# A minibinder against a Planctomycetota response regulator

The target is a response regulator from Planctomycetota.

Target sequence: MNNILIVDDECQIREVIKFFLEKQGYRIFEASNGFKAIELCKLNEFDAVIADIYMPGMDGIKFIEELLKFSPKTKVIAISGGEQCHFFSSGLPLASAMHRGALYSLKKPINMEELLNIIKEIVVSES

Starting binder sequence: SRVRRKYEEMQEILEEIEEKAGEEDEEEVEYFRKLLEIFKHAMEEGSVDPEDLLELMERTEKRMRKFLKKIQ

The two are predicted to dock like this:
């Protein structure tokens, strides 16, 4: 069973993503903010983490940076609002993760086919 | 299409909910409003299995109808 974490402050987004991912047989965990997400990542191993980096009142980029420091091989799918300059301004850890294939990027509104394909690629490469 | 017809039916239910809801219901109304926006985008992109999308929409419609009865 492959474990996926969804980090997004909007419960509607998490509900929809969860529905389609569970249809594919994945086990889904949820967090509404980065602090909760870090707690879950310290207690569990996730094959992929889907994170909205522009959550109000939360720094999703900071969450991803912190996660990659203690779990650098975790695959992260960052959901952005269309701006990509934040990855480069956040410094070397995010650029390095993108270069080695550990960080993926998707724009809102989320294309579910694209998301599912990325997760399938991650899961296949790990088996 | 079956998905488009379902979406249009749910929009009518949402309109009725919005007419009858009070201030104490605003969180639930916004929850349904945002879900329908997500369904619209998924429907227009065609990026998911339409039968799966229809299943999720039907589940949501039942919750909307139950809520509508509660607030009438």
């Amino acid at each position: 069973m492959n474990n996926i974490l969804i980090v997004d402050d909007e419960c509607q987004i998490r509900e929809v993503i969860k529905f389609f991912l569970e249809k594919q047989g994945y086990r889904i965990f949820e967090a509404s903010n980065g602090f909760k997400a870090i707690e879950l990542c310290k207690l569990n191993e996730f094959d992929a983490v889907i994170a909205d980096i522009y959550m109000p009142g939360m720094d999703g980029i900071k969450f991803i940076e912190e996660l990659l420091k203690f779990s650098p091989k975790t695959k992260v799918i960052a959901i952005s609002g269309g701006e990509q300059c934040h990855f480069f301004s956040s410094g070397l850890p995010l650029a390095s993760a993108m270069h080695r294939g550990a960080l993926y990027s998707l724009k809102k509104p989320i294309n579910m086919e694209e998301l599912l394909n990325i997760i399938k690629e991650i899961v296949v490469s790990e088996s | 299409s079956r998905v488009r017809r379902k979406y249009e039916e749910m929009q009518e239910i949402l309109e009725e909910i919005e007419e009858k809801a009070g201030e104490e219901d605003e969180e639930e109304v916004e929850y349904f409003r945002k879900l329908l926006e997500i369904f619209k985008h998924a429907m227009e992109e065609g990026s998911v299995d339409p039968e799966d999308l229809l299943e999720l929409m039907e589940r949501t419609e039942k919750r909307m109808r139950k809520f509508l009865k509660k607030i009438q």

All structures and outcomes here are computed predictions, and no affinity has been measured.

Mutant 1. Changing the binder by L35F, E55L and L56K is predicted to weaken binding greatly. No reliable complex emerges, so only the old contacts offer clues. In helix 2, L35 rests against target Q12. In helix 3, E55 lies against target F19 and pairs with K23, while L56 covers target V16 and F19. Losing the salt bridge and placing a charge on that nonpolar patch could both be costly. The starting binder remains the parent sequence.

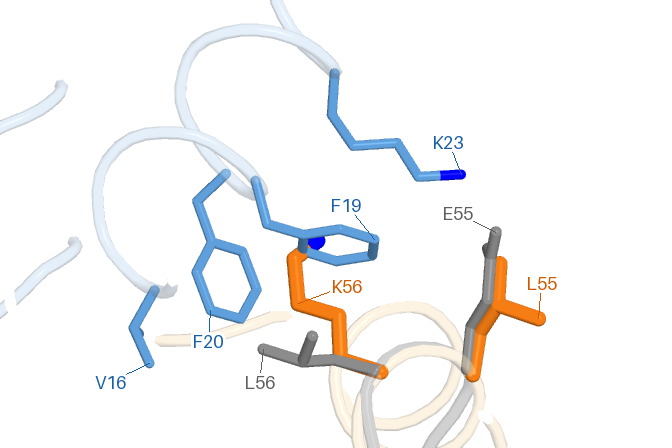
L56K and E55L are laid onto the earlier pose near target V16, F19, F20 and K23, with old side chains gray, new ones orange and target residues blue. The close-ups each come from a single predicted structure, whose polar contacts are dashed; the text counts only contacts that most of the models share.

Mutant 2. The combination of L35H, D52Y and E55F is strongly disfavored by the calculation, which settles on no dependable pose. In the parent sequence, D52 and E55 of helix 3 form salt bridges to target K23 and touch target F20 and F19, respectively. Aromatic replacements might seem suited to those rings, but they leave the lysine without its acidic partners. The part played by H35 cannot be separated out.

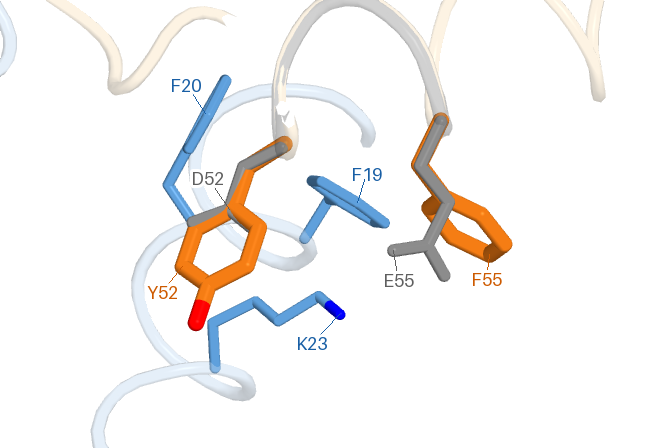
D52Y and E55F are superimposed on the earlier pose beside target F19, F20 and K23.

Mutant 3. Together, I38V, E55P and L56I are computed to be highly unfavorable, and the binder's placement becomes uncertain. I38, in helix 2, normally spans target Q12, I13 and V16, and valine has less reach. Proline at 55 removes a salt bridge and a backbone hydrogen-bond donor, so it may distort helix 3, while isoleucine reshapes the neighboring side chain that meets target V16 and F19.

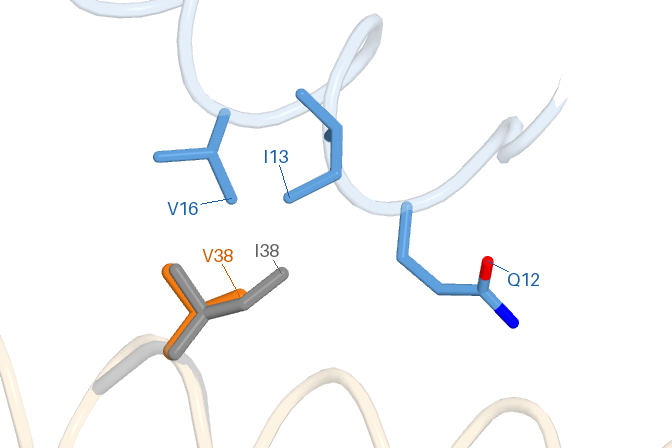
I38V is overlaid on the earlier pose with target Q12, I13 and V16.

Mutant 4. The changes Y31H, M43I and S47D are predicted to strengthen binding. Y31, in helix 2, touches target C11 and Q12 and hydrogen-bonds to E15; the smaller histidine instead rests on Q12 and hydrogen-bonds to it. In the binder's loop, S47 makes a backbone hydrogen bond with target E113, whereas D47 lies against target N111 and M112 and bonds to the M112 backbone. Position 43 has no lasting target contact before or after. The new polar contacts may explain the gain, though no change is tested alone. All three enter the parent sequence.

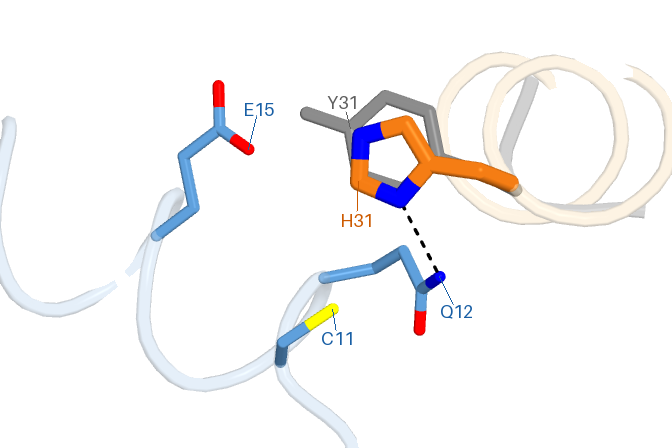
Y31H is shown with target C11, Q12 and E15.

Mutant 5. With L35F, I38V and L56A, predicted binding falls sharply and no trustworthy pose is found. In the parent sequence, L56 reaches target V16, F19 and F20, and I38 meets V16 from the other helix. Shortening both probably leaves this hydrophobic surface poorly covered, and a larger ring at 35, beside target Q12, evidently does not rescue it.

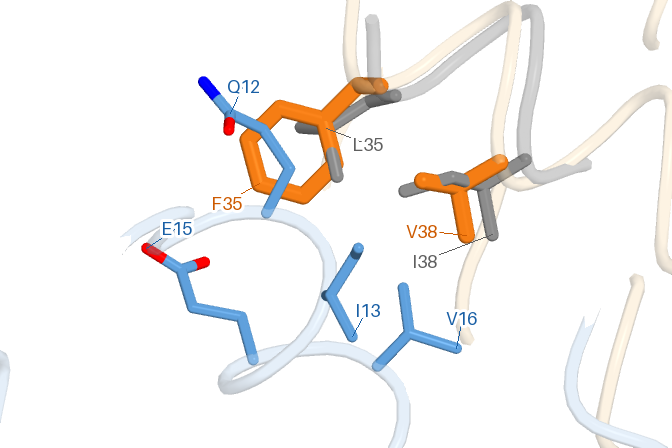
I38V and L35F are shown with target Q12, I13, E15 and V16.

Mutant 6. The calculation strongly disfavors D52F, L53F and L56F, all in helix 3. F52 still touches target F20 and K23, but has no charge to complement the lysine. F53 loses the leucine's contact with F20, and F56 lies on target E15, V16 and F19 instead of V16, F19 and F20. Binder V48 also parts from F20. The added bulk appears to spoil the fit around this target ring.

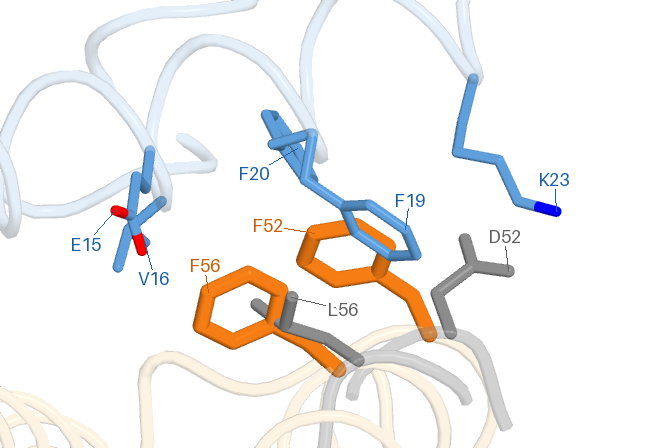
L56F and D52F appear beside target E15, V16, F19, F20 and K23.

Mutant 7. L56Q alone is predicted to weaken binding severely, leaving no well-defined complex. Glutamine is roughly the size of leucine, but brings a polar amide to a position facing target V16, F19 and F20. Burying an amide without hydrogen-bond partners is expensive, which suggests that this site needs hydrocarbon.

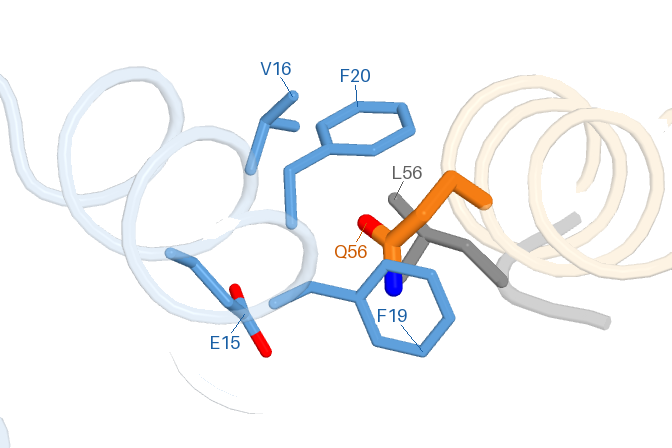
L56Q is shown with target E15, V16, F19 and F20.

Mutant 8. K6I, I38T and L56F prove very unfavorable in the calculation. Position 6, in helix 1, stays clear of the target. T38 retains target V16 but gives up Q12 and I13, while F56 keeps the leucine's partners and adds target E15. Elsewhere, binder L53 leaves target F20, and binder H31 moves its hydrogen bond from Q12 to E15 and touches C11. A smaller side chain on one helix and a larger one on the other may shift the whole fit.

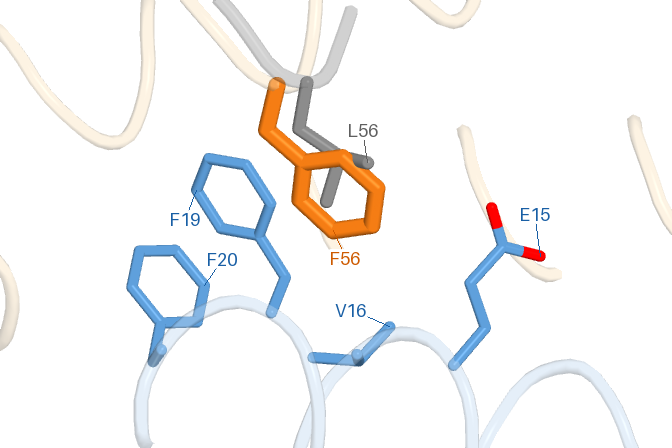
L56F is drawn against target E15, V16, F19 and F20.

Mutant 9. The single change V48I is predicted to weaken binding substantially. This loop residue touches target F20 and M112 as either valine or isoleucine, so its own contacts do not explain the result. Binder L53, however, loses its contact with F20. One reading is that the extra carbon crowds a snug site and displaces a neighbor.

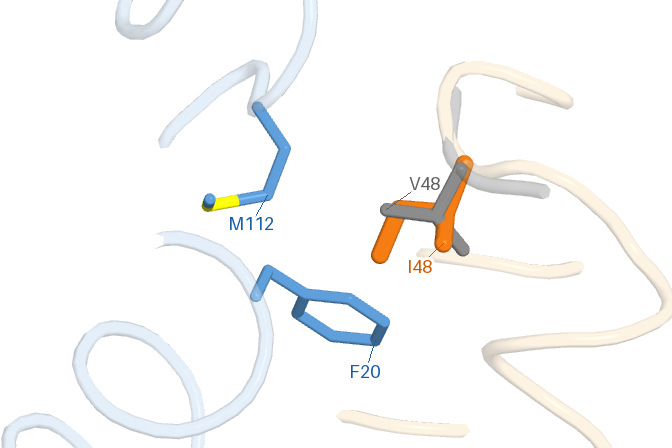
V48I is shown with target F20 and M112.

Mutant 10. K34Q is heavily disfavored by the calculation, and the binder has no convincing pose. K34, in helix 2, forms a salt bridge with E10 in a target loop and lies along target Q12. Glutamine can still hydrogen-bond, but it is shorter and neutral. Since nothing else changes, the lysine's charge or reach, and plausibly both, seem important here.

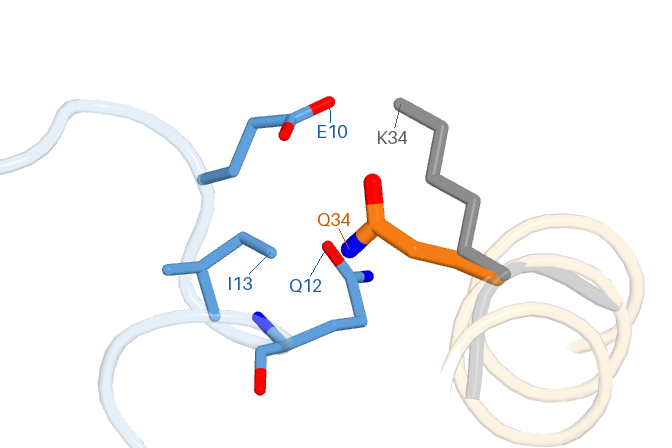
K34Q is placed on the earlier pose near target E10, Q12 and I13.

Mutant 11. Introducing F39Y, D47K and R63E gives a large predicted loss of binding. Position 39 only grazes target V16 with either ring. K47 touches target E113, abandoning the aspartate's contacts with N111 and M112, including the hydrogen bond. In helix 3, R63 forms a salt bridge with target E15, and E63 puts a like charge there instead. Repulsion and the lost loop contacts are both plausible causes.

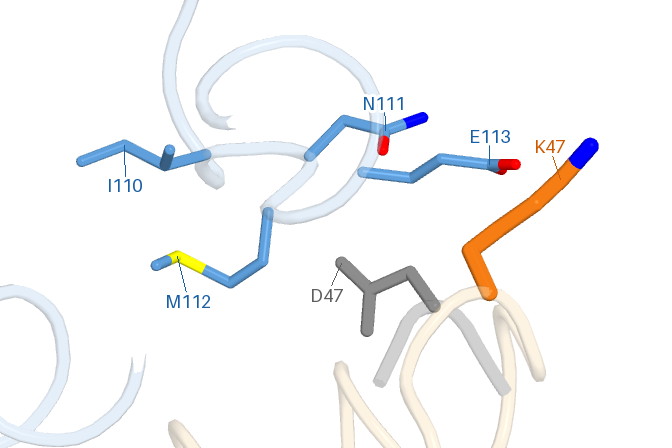
D47K is shown beside target I110, N111, M112 and E113.

Mutant 12. The set I17L, D47S and L56F is computed to be markedly unfavorable. Position 17, in helix 1, has no steady contact with the target either way. S47 restores the original backbone bond to target E113 at the expense of the contacts with N111 and M112. F56 again reaches target E15 and here loses F20. Every mutant with F56 so far fares poorly, hinting that the ring fits less well than leucine, although other changes always accompany it.

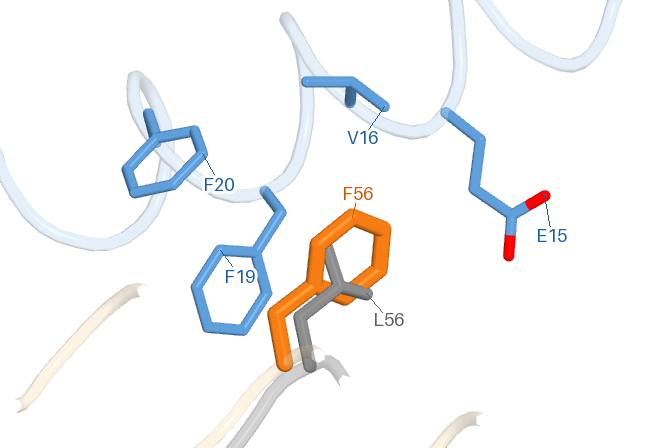
L56F appears with target E15, V16, F19 and F20.

Mutant 13. The change A42H is favored by the calculation. The alanine, in helix 2, makes no sustained target contact, whereas histidine reaches target M112. Neighboring binder H41 also gains a hydrogen bond to the backbone of target I110. The ring probably fills unused space against the methionine and helps seat this part of the helix by the target loop. H42 joins the parent sequence.

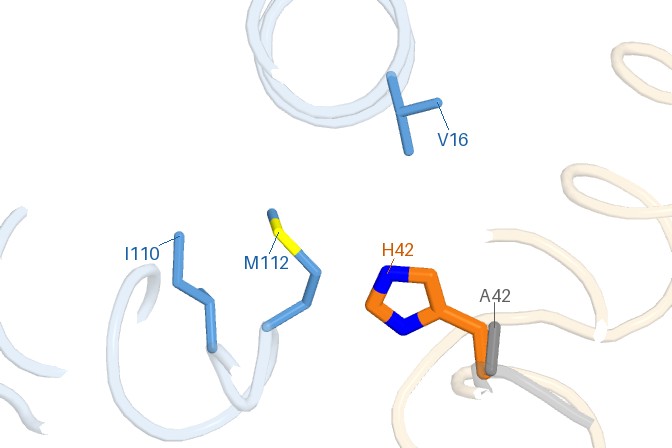
A42H is shown with target V16, I110 and M112.

Mutant 14. For L56D, the prediction is a steep loss of binding, with no credible pose. The leucine of the parent sequence covers target V16 and F19. Aspartate is shorter and would have to shed water to bury its charge there, not far from the acidic target E15. The result agrees with L56Q in pointing to a nonpolar site.

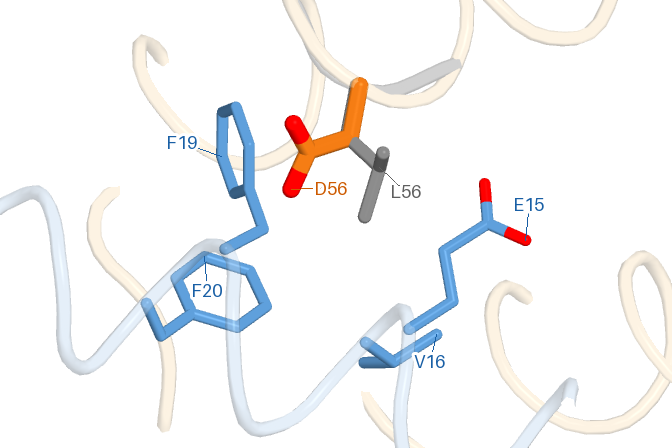
L56D is laid onto the earlier pose near target E15, V16, F19 and F20.

Mutant 15. I38M leaves predicted binding essentially unchanged. Methionine touches target Q12, I13 and V16, just as isoleucine does. A flexible hydrophobic chain of similar volume can apparently cover the same surface, so branching seems unnecessary here. With no clear gain, the parent sequence keeps I38.

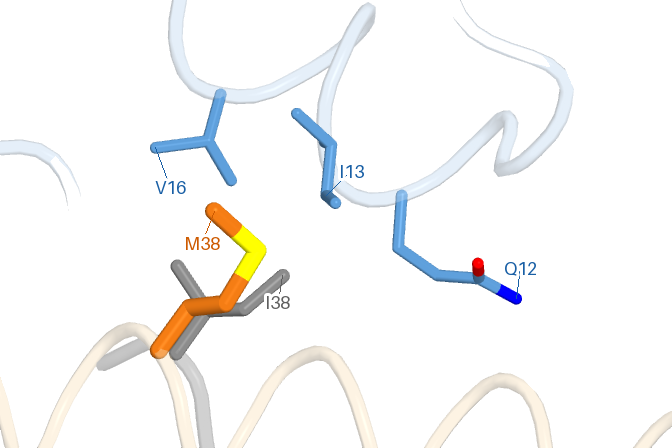
I38M is drawn with target Q12, I13 and V16.

Mutant 16. Combining I38V, L53G and L56Q is predicted to weaken binding drastically, and the complex cannot be modelled with confidence. Valine shortens the side chain facing target Q12, I13 and V16. Glycine removes the one resting on target F20 and may loosen helix 3. L56Q is already very damaging alone in mutant 7, so this result says little about the other two changes.

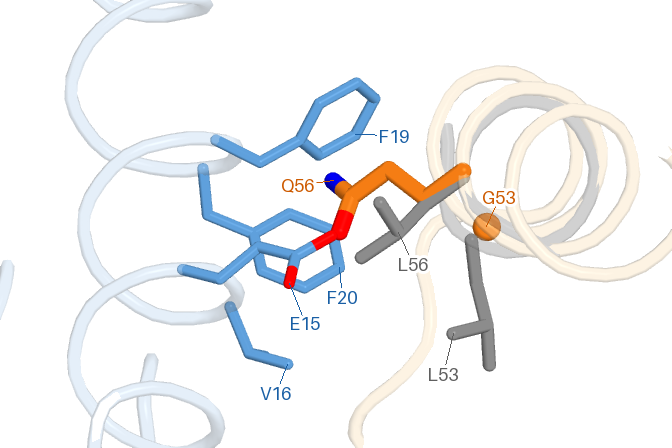
L56Q and L53G are superimposed on the earlier pose beside target E15, V16, F19 and F20.

Mutant 17. H31F, L35R and D47E are together strongly disfavored by the calculation. F31 stays against target Q12 but cannot keep the hydrogen bond. R35 retains Q12, adds target V16 and forms a salt bridge with E15. E47 touches target E113 instead of N111 and M112, losing the bond to the M112 backbone. Binder I38 also parts from target I13, and binder L53 from F20. The new salt bridge apparently cannot repay these losses.

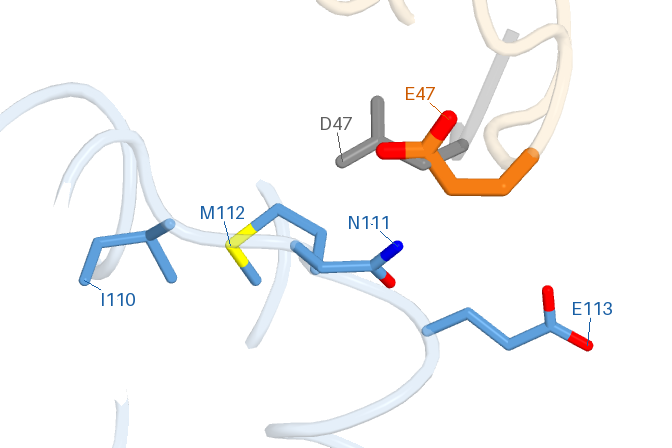
D47E is shown with target I110, N111, M112 and E113.

The best design overall is mutant 13, which carries Y31H, A42H, M43I and S47D. It has a confidently modelled interface and is predicted to bind better than the starting binder.

Final binder sequence: SRVRRKYEEMQEILEEIEEKAGEEDEEEVEHFRKLLEIFKHHIEEGDVDPEDLLELMERTEKRMRKFLKKIQ

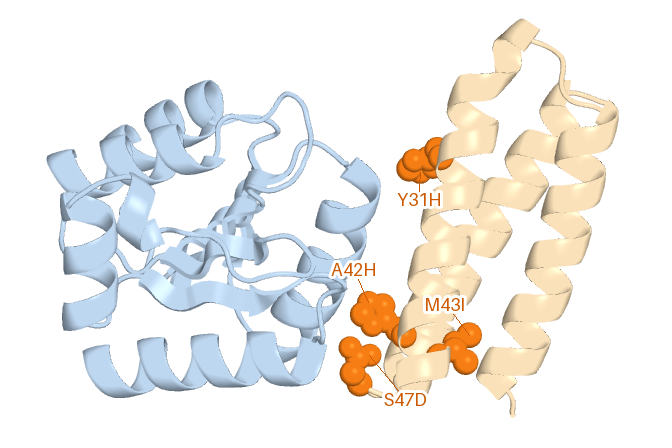
The whole final complex is shown with the target pale blue, the binder pale orange and the side chains that differ from the start as orange spheres.

The predictions favor closely fitted aliphatic side chains over the target's hydrophobic patch of I13, V16, F19 and F20. That means leucine at binder position 56, valine at 48, and isoleucine or methionine at 38, with L35 against target Q12 and L53 against F20. Polar residues at 56 and even a small enlargement at 48 are disfavored on their own. Aromatics at 53 and 56 and smaller residues at 38 also fare badly, though only in combinations.

Around that patch, the favored design matches the target's charges: binder K34 with target E10, R63 with E15, and D52 and E55 with K23, while binder R59 lies against F19. Only the lysine at 34 is tested alone, but every mutant that removes one of these charge pairs is strongly disfavored.

The computed gains come with changes at the edges. Histidine at 31 hydrogen-bonds to target Q12, and the short aspartate at 47 to the backbone of target M112, although their separate worth is unknown. Histidine at 42, the one gain traced to a single change, rests on M112 as binder H41 engages the target loop at P109 and I110. The predictions thus favor extending contact at this rim while avoiding buried polarity, extra bulk and broken charge pairs in the established interface.